The target is an NleG family protein, a type III secretion effector from Escherichia coli.

Target sequence: TLCEPEDGVFMRNSMNSNVCMLYEKMALIQLVKTRAAHPLSRESIAVSMIVGRDNCAFDPDRGNFVLKN

Starting nanobody sequence: DVQLVESGGGLVQAGGSLRVSCAASGRTHRTNLMGWFRQAPGKEREFVAAIFWLIDIEYYADSVKGRFTISRDSAKNTVYLQMNSLKPEDTAVYYCAADRDMLFDSVYEPSGYDYWGQGTQVTVSS

Computed backbone of the complex, before any changes:
Amino acid sequence: TLCEPEDGVFMRNSMNSNVCMLYEKMALIQLVKTRAAHPLSRESIAVSMIVGRDNCAFDPDRGNFVLKN
Amino acid sequence: DVQLVESGGGLVQAGGSLRVSCAASGRTHRTNLMGWFRQAPGKEREFVAAIFWLIDIEYYADSVKGRFTISRDSAKNTVYLQMNSLKPEDTAVYYCAADRDMLFDSVYEPSGYDYWGQGTQVTVSS
């Protein structure tokens, strides 16, 4: 289970997913700067995968954060 | 979708400073990475700087590191390039660019960007 950081930023689980996880800002910076693969999907990380906190909401039915409509 | 308008170009003496601006309008909520490129006469368009503001990553070409600073004003949807210690070699048309769906690996390449402004001329006299 991931820690919920106060300054976290959401990243989509893959390019084809609207499900997001919250990552520490520094962790995302490191992934991007080192050209690491996405930790879940193994894809190269696209700019559009990283989204603002205002663009995601918790879906209690799925138990996940998802992109807003 | 997104319109980009550069401003702030002009004539400046070597050693001087100038700030250029890029105002974004339209569907800007999907454009979280913006960059600056420049093109001198007879040369290819080359990367200058880029910023991804959701996690505060900045990129700079080696030729401008320490002299140029990219920044953003989220209230105005505007990205700035502060250019200090200007040299005649910095003379070019400066273009603002934005992504829609690029890989971070493509940040340095003009082909990675979907949206472009019309450019603003910066001329540095010797």

Every structure and binding outcome described here is a computed prediction, with no laboratory measurement behind it.

What does F52Y do in the nanobody's CDR2, with residues numbered sequentially along each chain? Predicted binding is weaker. Phe52 rests against the target's Val47 and Ile50, and tyrosine keeps these contacts while adding hydrogen bonds to their backbone. However, the binder's Ile55 loses touch with Ile50, so the new bonds may come at the cost of nearby packing. The starting sequence remains the working design.

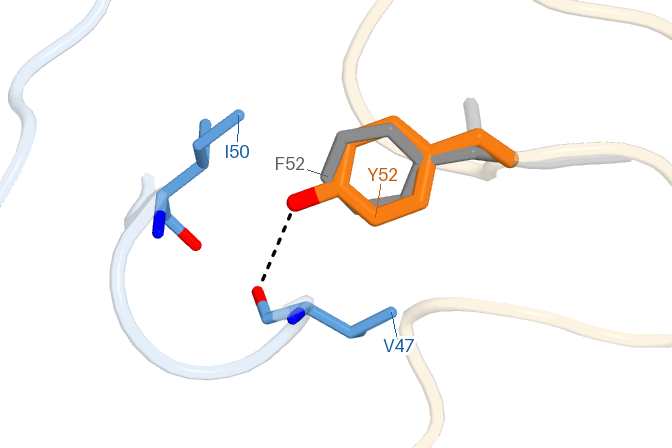
F52Y beside the target's Val47 and Ile50, with the old side chain gray, the new one orange and target residues blue. Dashes in these pictures mark polar contacts in a single prediction; the description keeps to bonds found in a majority of the models.

How does I55F, further along CDR2, fare? This mutant is far less likely to bind, by the model. Ile55 nestles among the target's Val9, Lys25, Leu28, Ile29 and Ile50, a largely hydrophobic patch where a helix meets a strand and a loop. With phenylalanine, the model cannot place the binder reliably. The ring is hydrophobic too, but probably too large or too flat for the space.

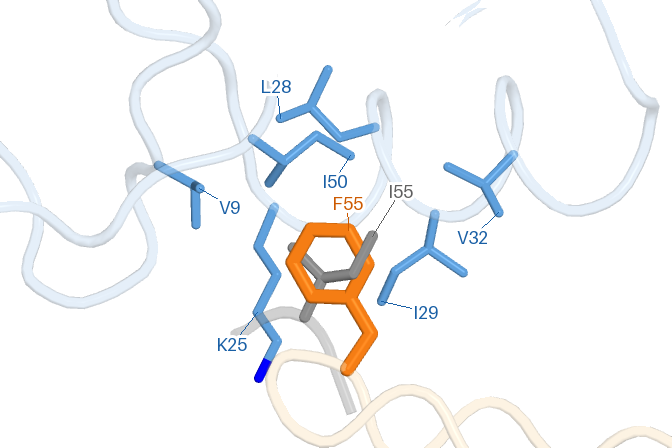
I55F with the target's Val9, Lys25, Leu28, Ile29, Val32 and Ile50.

What about enlarging a side chain in each CDR, with L33F, L54F and F104W? The combination is predicted to weaken binding. Phe33 meets the target's Val47 as leucine did, but Phe54 keeps Gly52 while losing Ile50 and Val51. Trp104 retains phenylalanine's contacts with Val32, Ala46, Val47 and Ile50, though it only hydrogen-bonds to Ile45 and no longer lies against it. The binder's Asp101 and Met102 also lose their hydrogen bonds to the target's Ser48 and Val47. Added bulk may disturb the fit, but no single swap can be blamed.

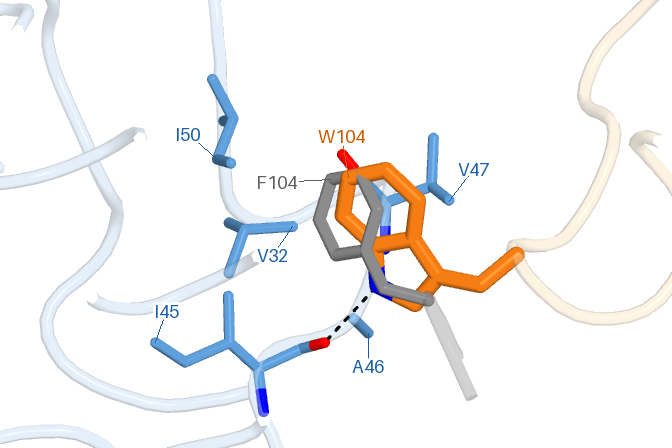
F104W with the target's Val32, Ile45, Ala46, Val47 and Ile50.

Suppose position 55 takes a positive charge, through I55R? Predicted binding is much weaker, and no dependable binding arrangement emerges. Arginine would bring its charge into the hydrophobic patch that isoleucine fills, next to the target's similarly charged Lys25. Both burial and repulsion are plausible costs.

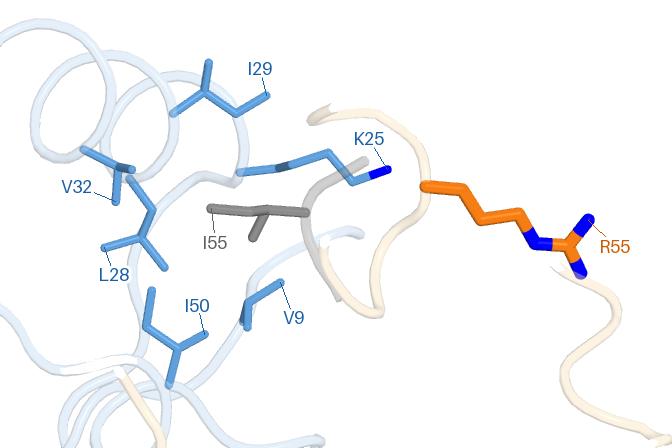
I55R laid onto the earlier design's pose, with the target's Val9, Lys25, Leu28, Ile29 and Ile50.

What comes of L103V, F104G and Y108R together in CDR3? They are predicted to destabilize the complex greatly. Leu103 lay against the target's Ser44 and Ala46, whereas valine only grazes Ala46. Glycine keeps none of Phe104's contacts, and Arg108 loses tyrosine's faint touch on the target's Arg35. The binder's Asn32 gains hydrogen bonds to the target backbone, evidently too little to compensate. Losing the ring is the likeliest cause, although this mutant does not isolate it.

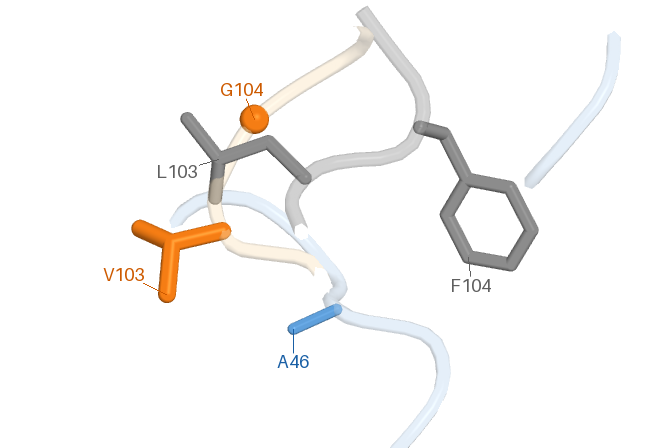
F104G and L103V near the target's Ala46, with the old binder laid onto the new pose.

How does the neutral, polar swap I55Q compare? It is predicted to be very harmful, again leaving the binder's position uncertain. Glutamine's amide needs hydrogen-bond partners, which the target's hydrophobic side chains here cannot supply. Charge alone therefore seems insufficient to explain the arginine result.

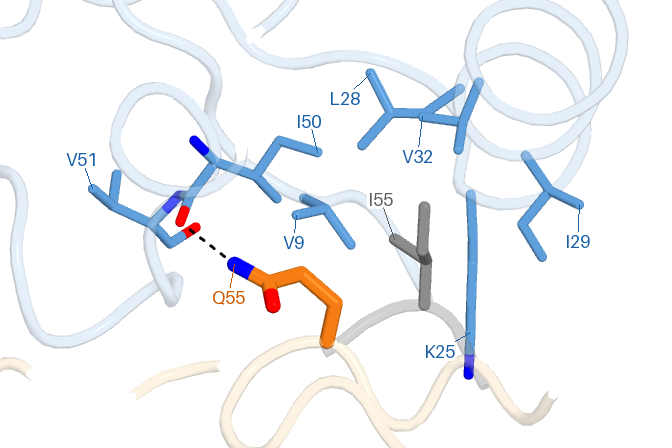
I55Q among the target's Val9, Lys25, Leu28, Ile29, Ile50 and Val51.

What happens with F104S on its own? By the model, binding becomes far less likely. Phe104 spans the target's Val32, Ile45, Ala46, Val47 and Ile50, and its backbone hydrogen-bonds to that of Ile45. Serine merely brushes Val47 and Ser48. The binder shifts, losing the hydrogen bonds made by Asp101 and Met102 and the contact between Leu33 and the target's Val47. This suggests that the ring anchors the surrounding interface.

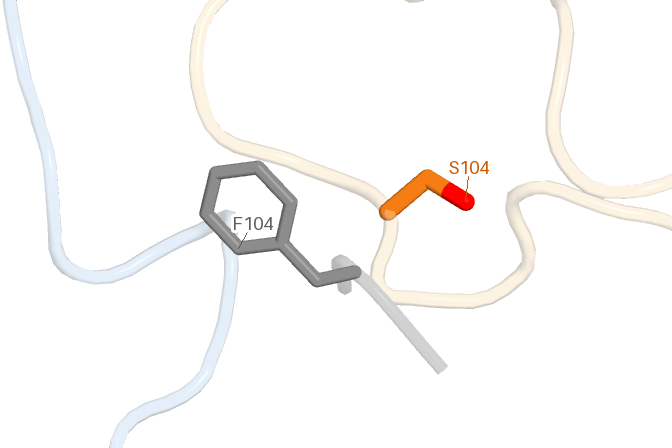
F104S with the old binder laid onto the new pose and no target residue close enough to be drawn.

And if the same ring gains a hydroxyl, in F104Y? Predicted binding is weaker, though less drastically than with serine. Tyrosine keeps the target's Val32 and reaches Arg35, but gives up Ile45, Ala46, Val47 and Ile50. The binder's Ile55 also loses the target's Val9 and Lys25. The hydroxyl probably suits the hydrophobic site poorly and draws the ring toward more polar surroundings.

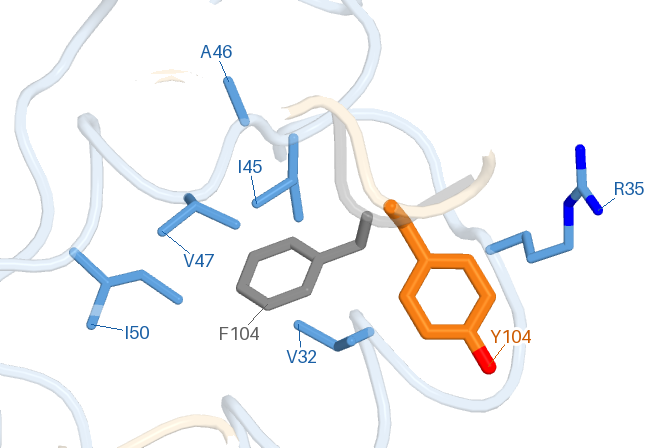
F104Y with the target's Val32, Arg35, Ile45, Ala46, Val47 and Ile50.

What do I55Q, D101T and F104Y yield in combination? This mutant is predicted to bind much more weakly, and the model settles on no trustworthy complex. The swaps at 55 and 104 each lowered predicted binding alone. Threonine replaces the Asp101 that hydrogen-bonds to the target's Ser48, but its own effect cannot be separated from theirs.

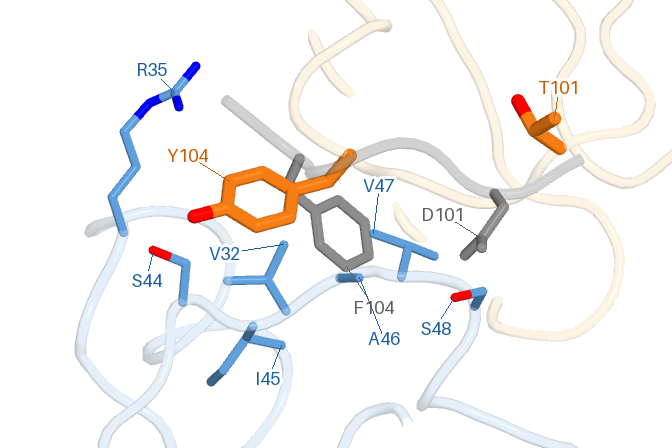
F104Y and D101T with the target's Val32, Arg35, Ile45, Val47 and Ser48.

What is the effect of I55L, which moves the branch point of the side chain? The swap is predicted to strengthen binding. Leucine keeps the target's Val9, Leu28 and Ile29 while letting go of Lys25 and Ile50. In CDR1, His29 gains a backbone hydrogen bond to the target's Asn55, while Phe104 loses its backbone bond to Ile45. These exchanges do not clearly explain the gain, but across the swaps at 55, a medium-sized aliphatic side chain seems to fit best. This mutant becomes the working design.

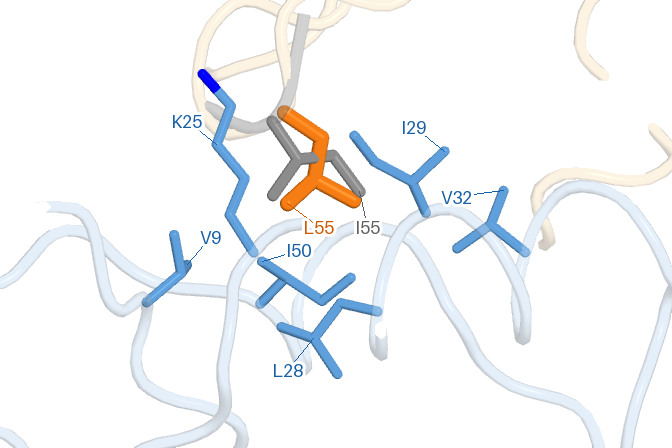
I55L with the target's Val9, Lys25, Leu28, Ile29, Val32 and Ile50.

With Leu55 in place, how do F52Y, R100K and D101N fare? The model rates the mutant less likely to bind. Tyr52 still meets the target's Val47 and Ile50, and Asn101 preserves the hydrogen bond to Ser48, but Lys100 loses arginine's slight contact with Val47 and Ser48. Phe104 regains its backbone bond, while the binder's His29 and Leu54 part from the target's Asn55 and Gly52. F52Y was unfavorable alone and may contribute again.

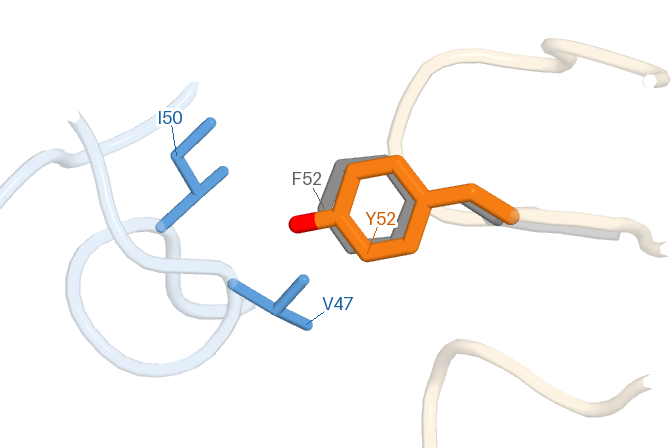
F52Y with the target's Val47 and Ile50.

Where do F52R, D56R and L103V lead? Predicted binding falls sharply, with no reliable placement of the binder. Arg52 puts a charge where a ring covered the target's Val47 and Ile50. Arg56 replaces the aspartate that forms a salt bridge with the target's Lys25, potentially turning attraction into repulsion. Val103 shortens the side chain beside Ser44 and Ala46. Any of these could contribute.

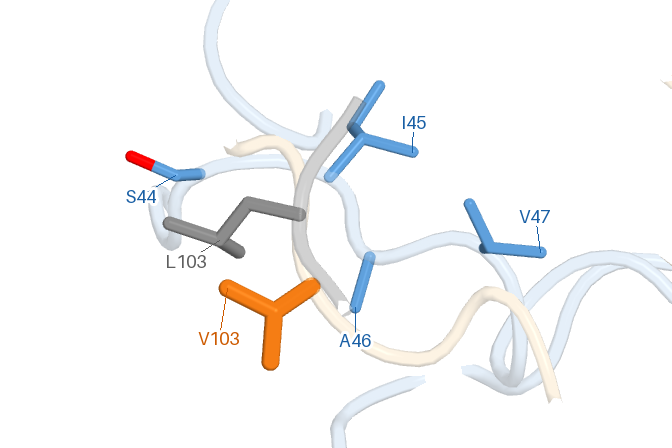
L103V laid onto the earlier design's pose, with the target's Ser44, Ile45, Ala46 and Val47.

What if position 56 becomes neutral, through D56Q? The swap is predicted to be harmless, with binding about unchanged. Glutamine trades the salt bridge to the target's Lys25 for a hydrogen bond, and the binder's His29 loses its bond to Asn55. A polar partner for Lys25 appears to be enough. With no clear gain, the working design keeps Asp56.

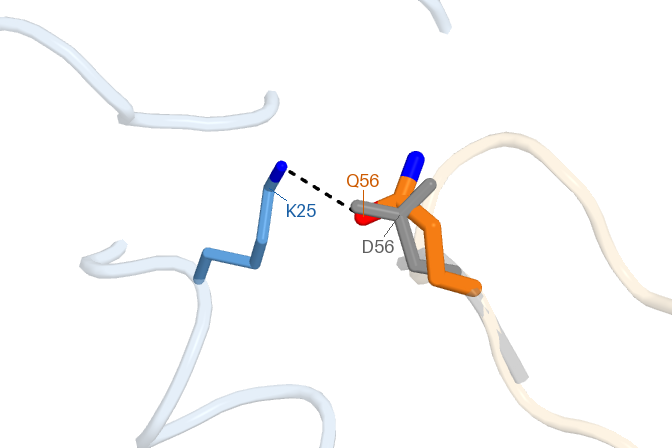
D56Q beside the target's Lys25.

What follows from I57L in CDR2 alongside M102I and E109R in CDR3? Predicted binding is stronger. Leu57 rests on the target's Val32 and Lys33, just as isoleucine does in the working design. Ile102 keeps the backbone hydrogen bond to Val47 without methionine's packing against it, and position 109 makes no lasting target contact before or after. The binder's Leu55 now reaches the target's Ile50, which may reflect a snugger fit, but the gain cannot be assigned to one swap. All three enter the working design.

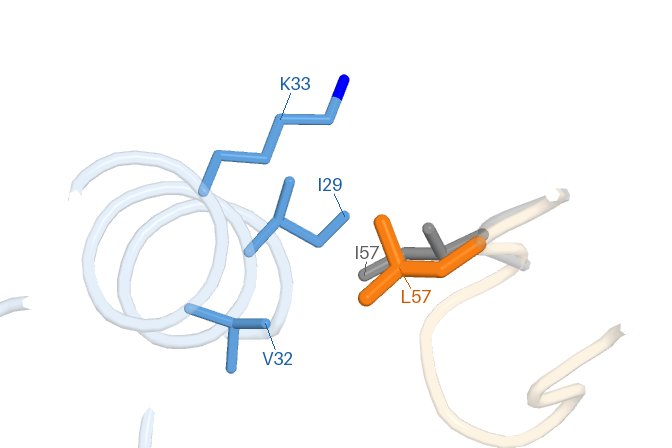
I57L with the target's Ile29, Val32 and Lys33.

On this background, what do L55F, F104Y and D105T do? They are predicted to be very harmful, and the model loses confidence in where the binder sits. Phenylalanine at 55 and tyrosine at 104 were each unfavorable alone, probably through poor fit in hydrophobic sites. Thr105 also removes the charge behind the salt bridge to the target's Arg35, at a cost this mutant cannot reveal.

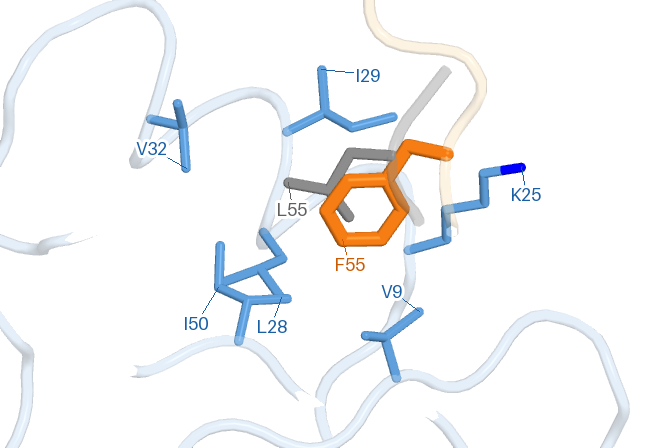
L55F among the target's Val9, Lys25, Leu28, Ile29, Val32 and Ile50.

How about N32H and L33I in CDR1, together with D105H? This set is predicted to weaken binding. His32 loses asparagine's light touch on the target's Ile50, while Ile33 keeps the contact with Val47, which the binder's Ile102 now joins. His105 still lies against the target's Arg35 but forms no salt bridge. That missing charge pair is a plausible cause, though it is not tested alone.

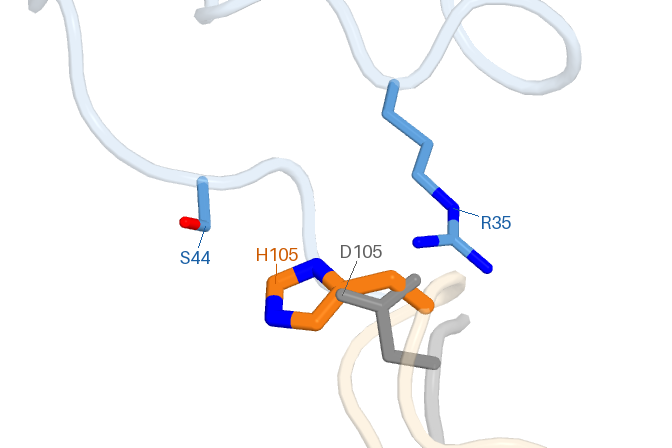
D105H with the target's Arg35 and Ser44.

What do the conservative swaps R30K, L57I and L103I bring? By the model, the mutant is less likely to bind. Arg30 in CDR1 leaned on the target's Leu67, a contact lysine does not hold. Ile57 touches Ile29 and Val32 in place of Val32 and Lys33, and Ile103 adds Ile45 to Ser44 and Ala46. The binder's His29 and Leu54 lose the target's Asn55 and Gly52. These losses at the edge may outweigh the added contact, and the working design stays as it is.

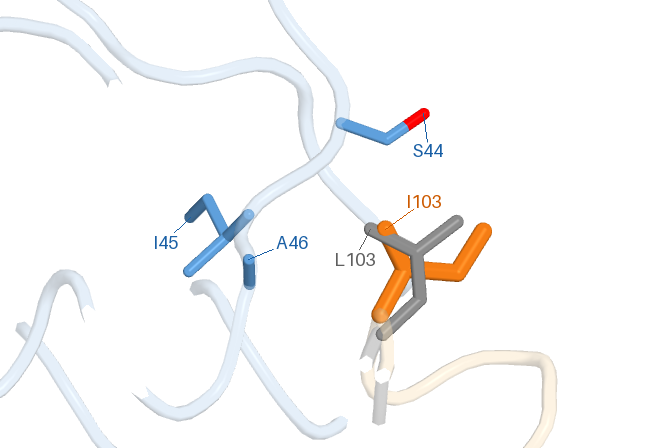
L103I with the target's Ser44, Ile45 and Ala46.

The best design overall carries I55L, I57L, M102I and E109R. Its interface is modelled with confidence, and its predicted binding is much stronger than that of the starting nanobody.

Final sequence: DVQLVESGGGLVQAGGSLRVSCAASGRTHRTNLMGWFRQAPGKEREFVAAIFWLLDLEYYADSVKGRFTISRDSAKNTVYLQMNSLKPEDTAVYYCAADRDILFDSVYRPSGYDYWGQGTQVTVSS

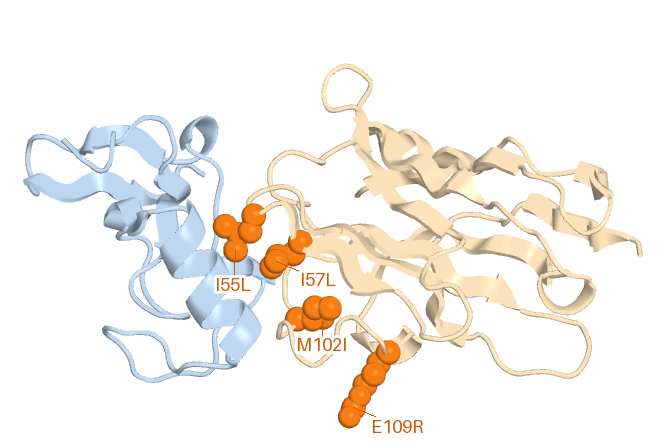
The final complex, with the target pale blue, the binder pale orange and side chains that differ from the start as orange spheres.

The predictions favor a binder with two well-fitted hydrophobic anchors. Position 55 wants a medium aliphatic side chain, preferably leucine, against the target's Val9, Leu28, Ile29 and Ile50. Position 104 wants phenylalanine among Val32, Ile45, Ala46, Val47 and Ile50. Around them, the favored design keeps the binder's Leu33, Phe52, Leu54, Leu57 and Leu103 as hydrophobic support, although most of these were varied only in combination.

Polar partners complete the modelled interface: aspartate or glutamine at 56 for the target's Lys25, Asp105 for Arg35, Asp101 for Ser48, and CDR3 backbone hydrogen bonds to Val47 and Ser48. The predictions disfavor aromatic, polar or positively charged side chains at 55, small residues at 104, and an added hydroxyl on the ring at 52 or 104. On this target, extra bulk or an extra hydrogen bond appears to be worth less than an undisturbed hydrophobic fit.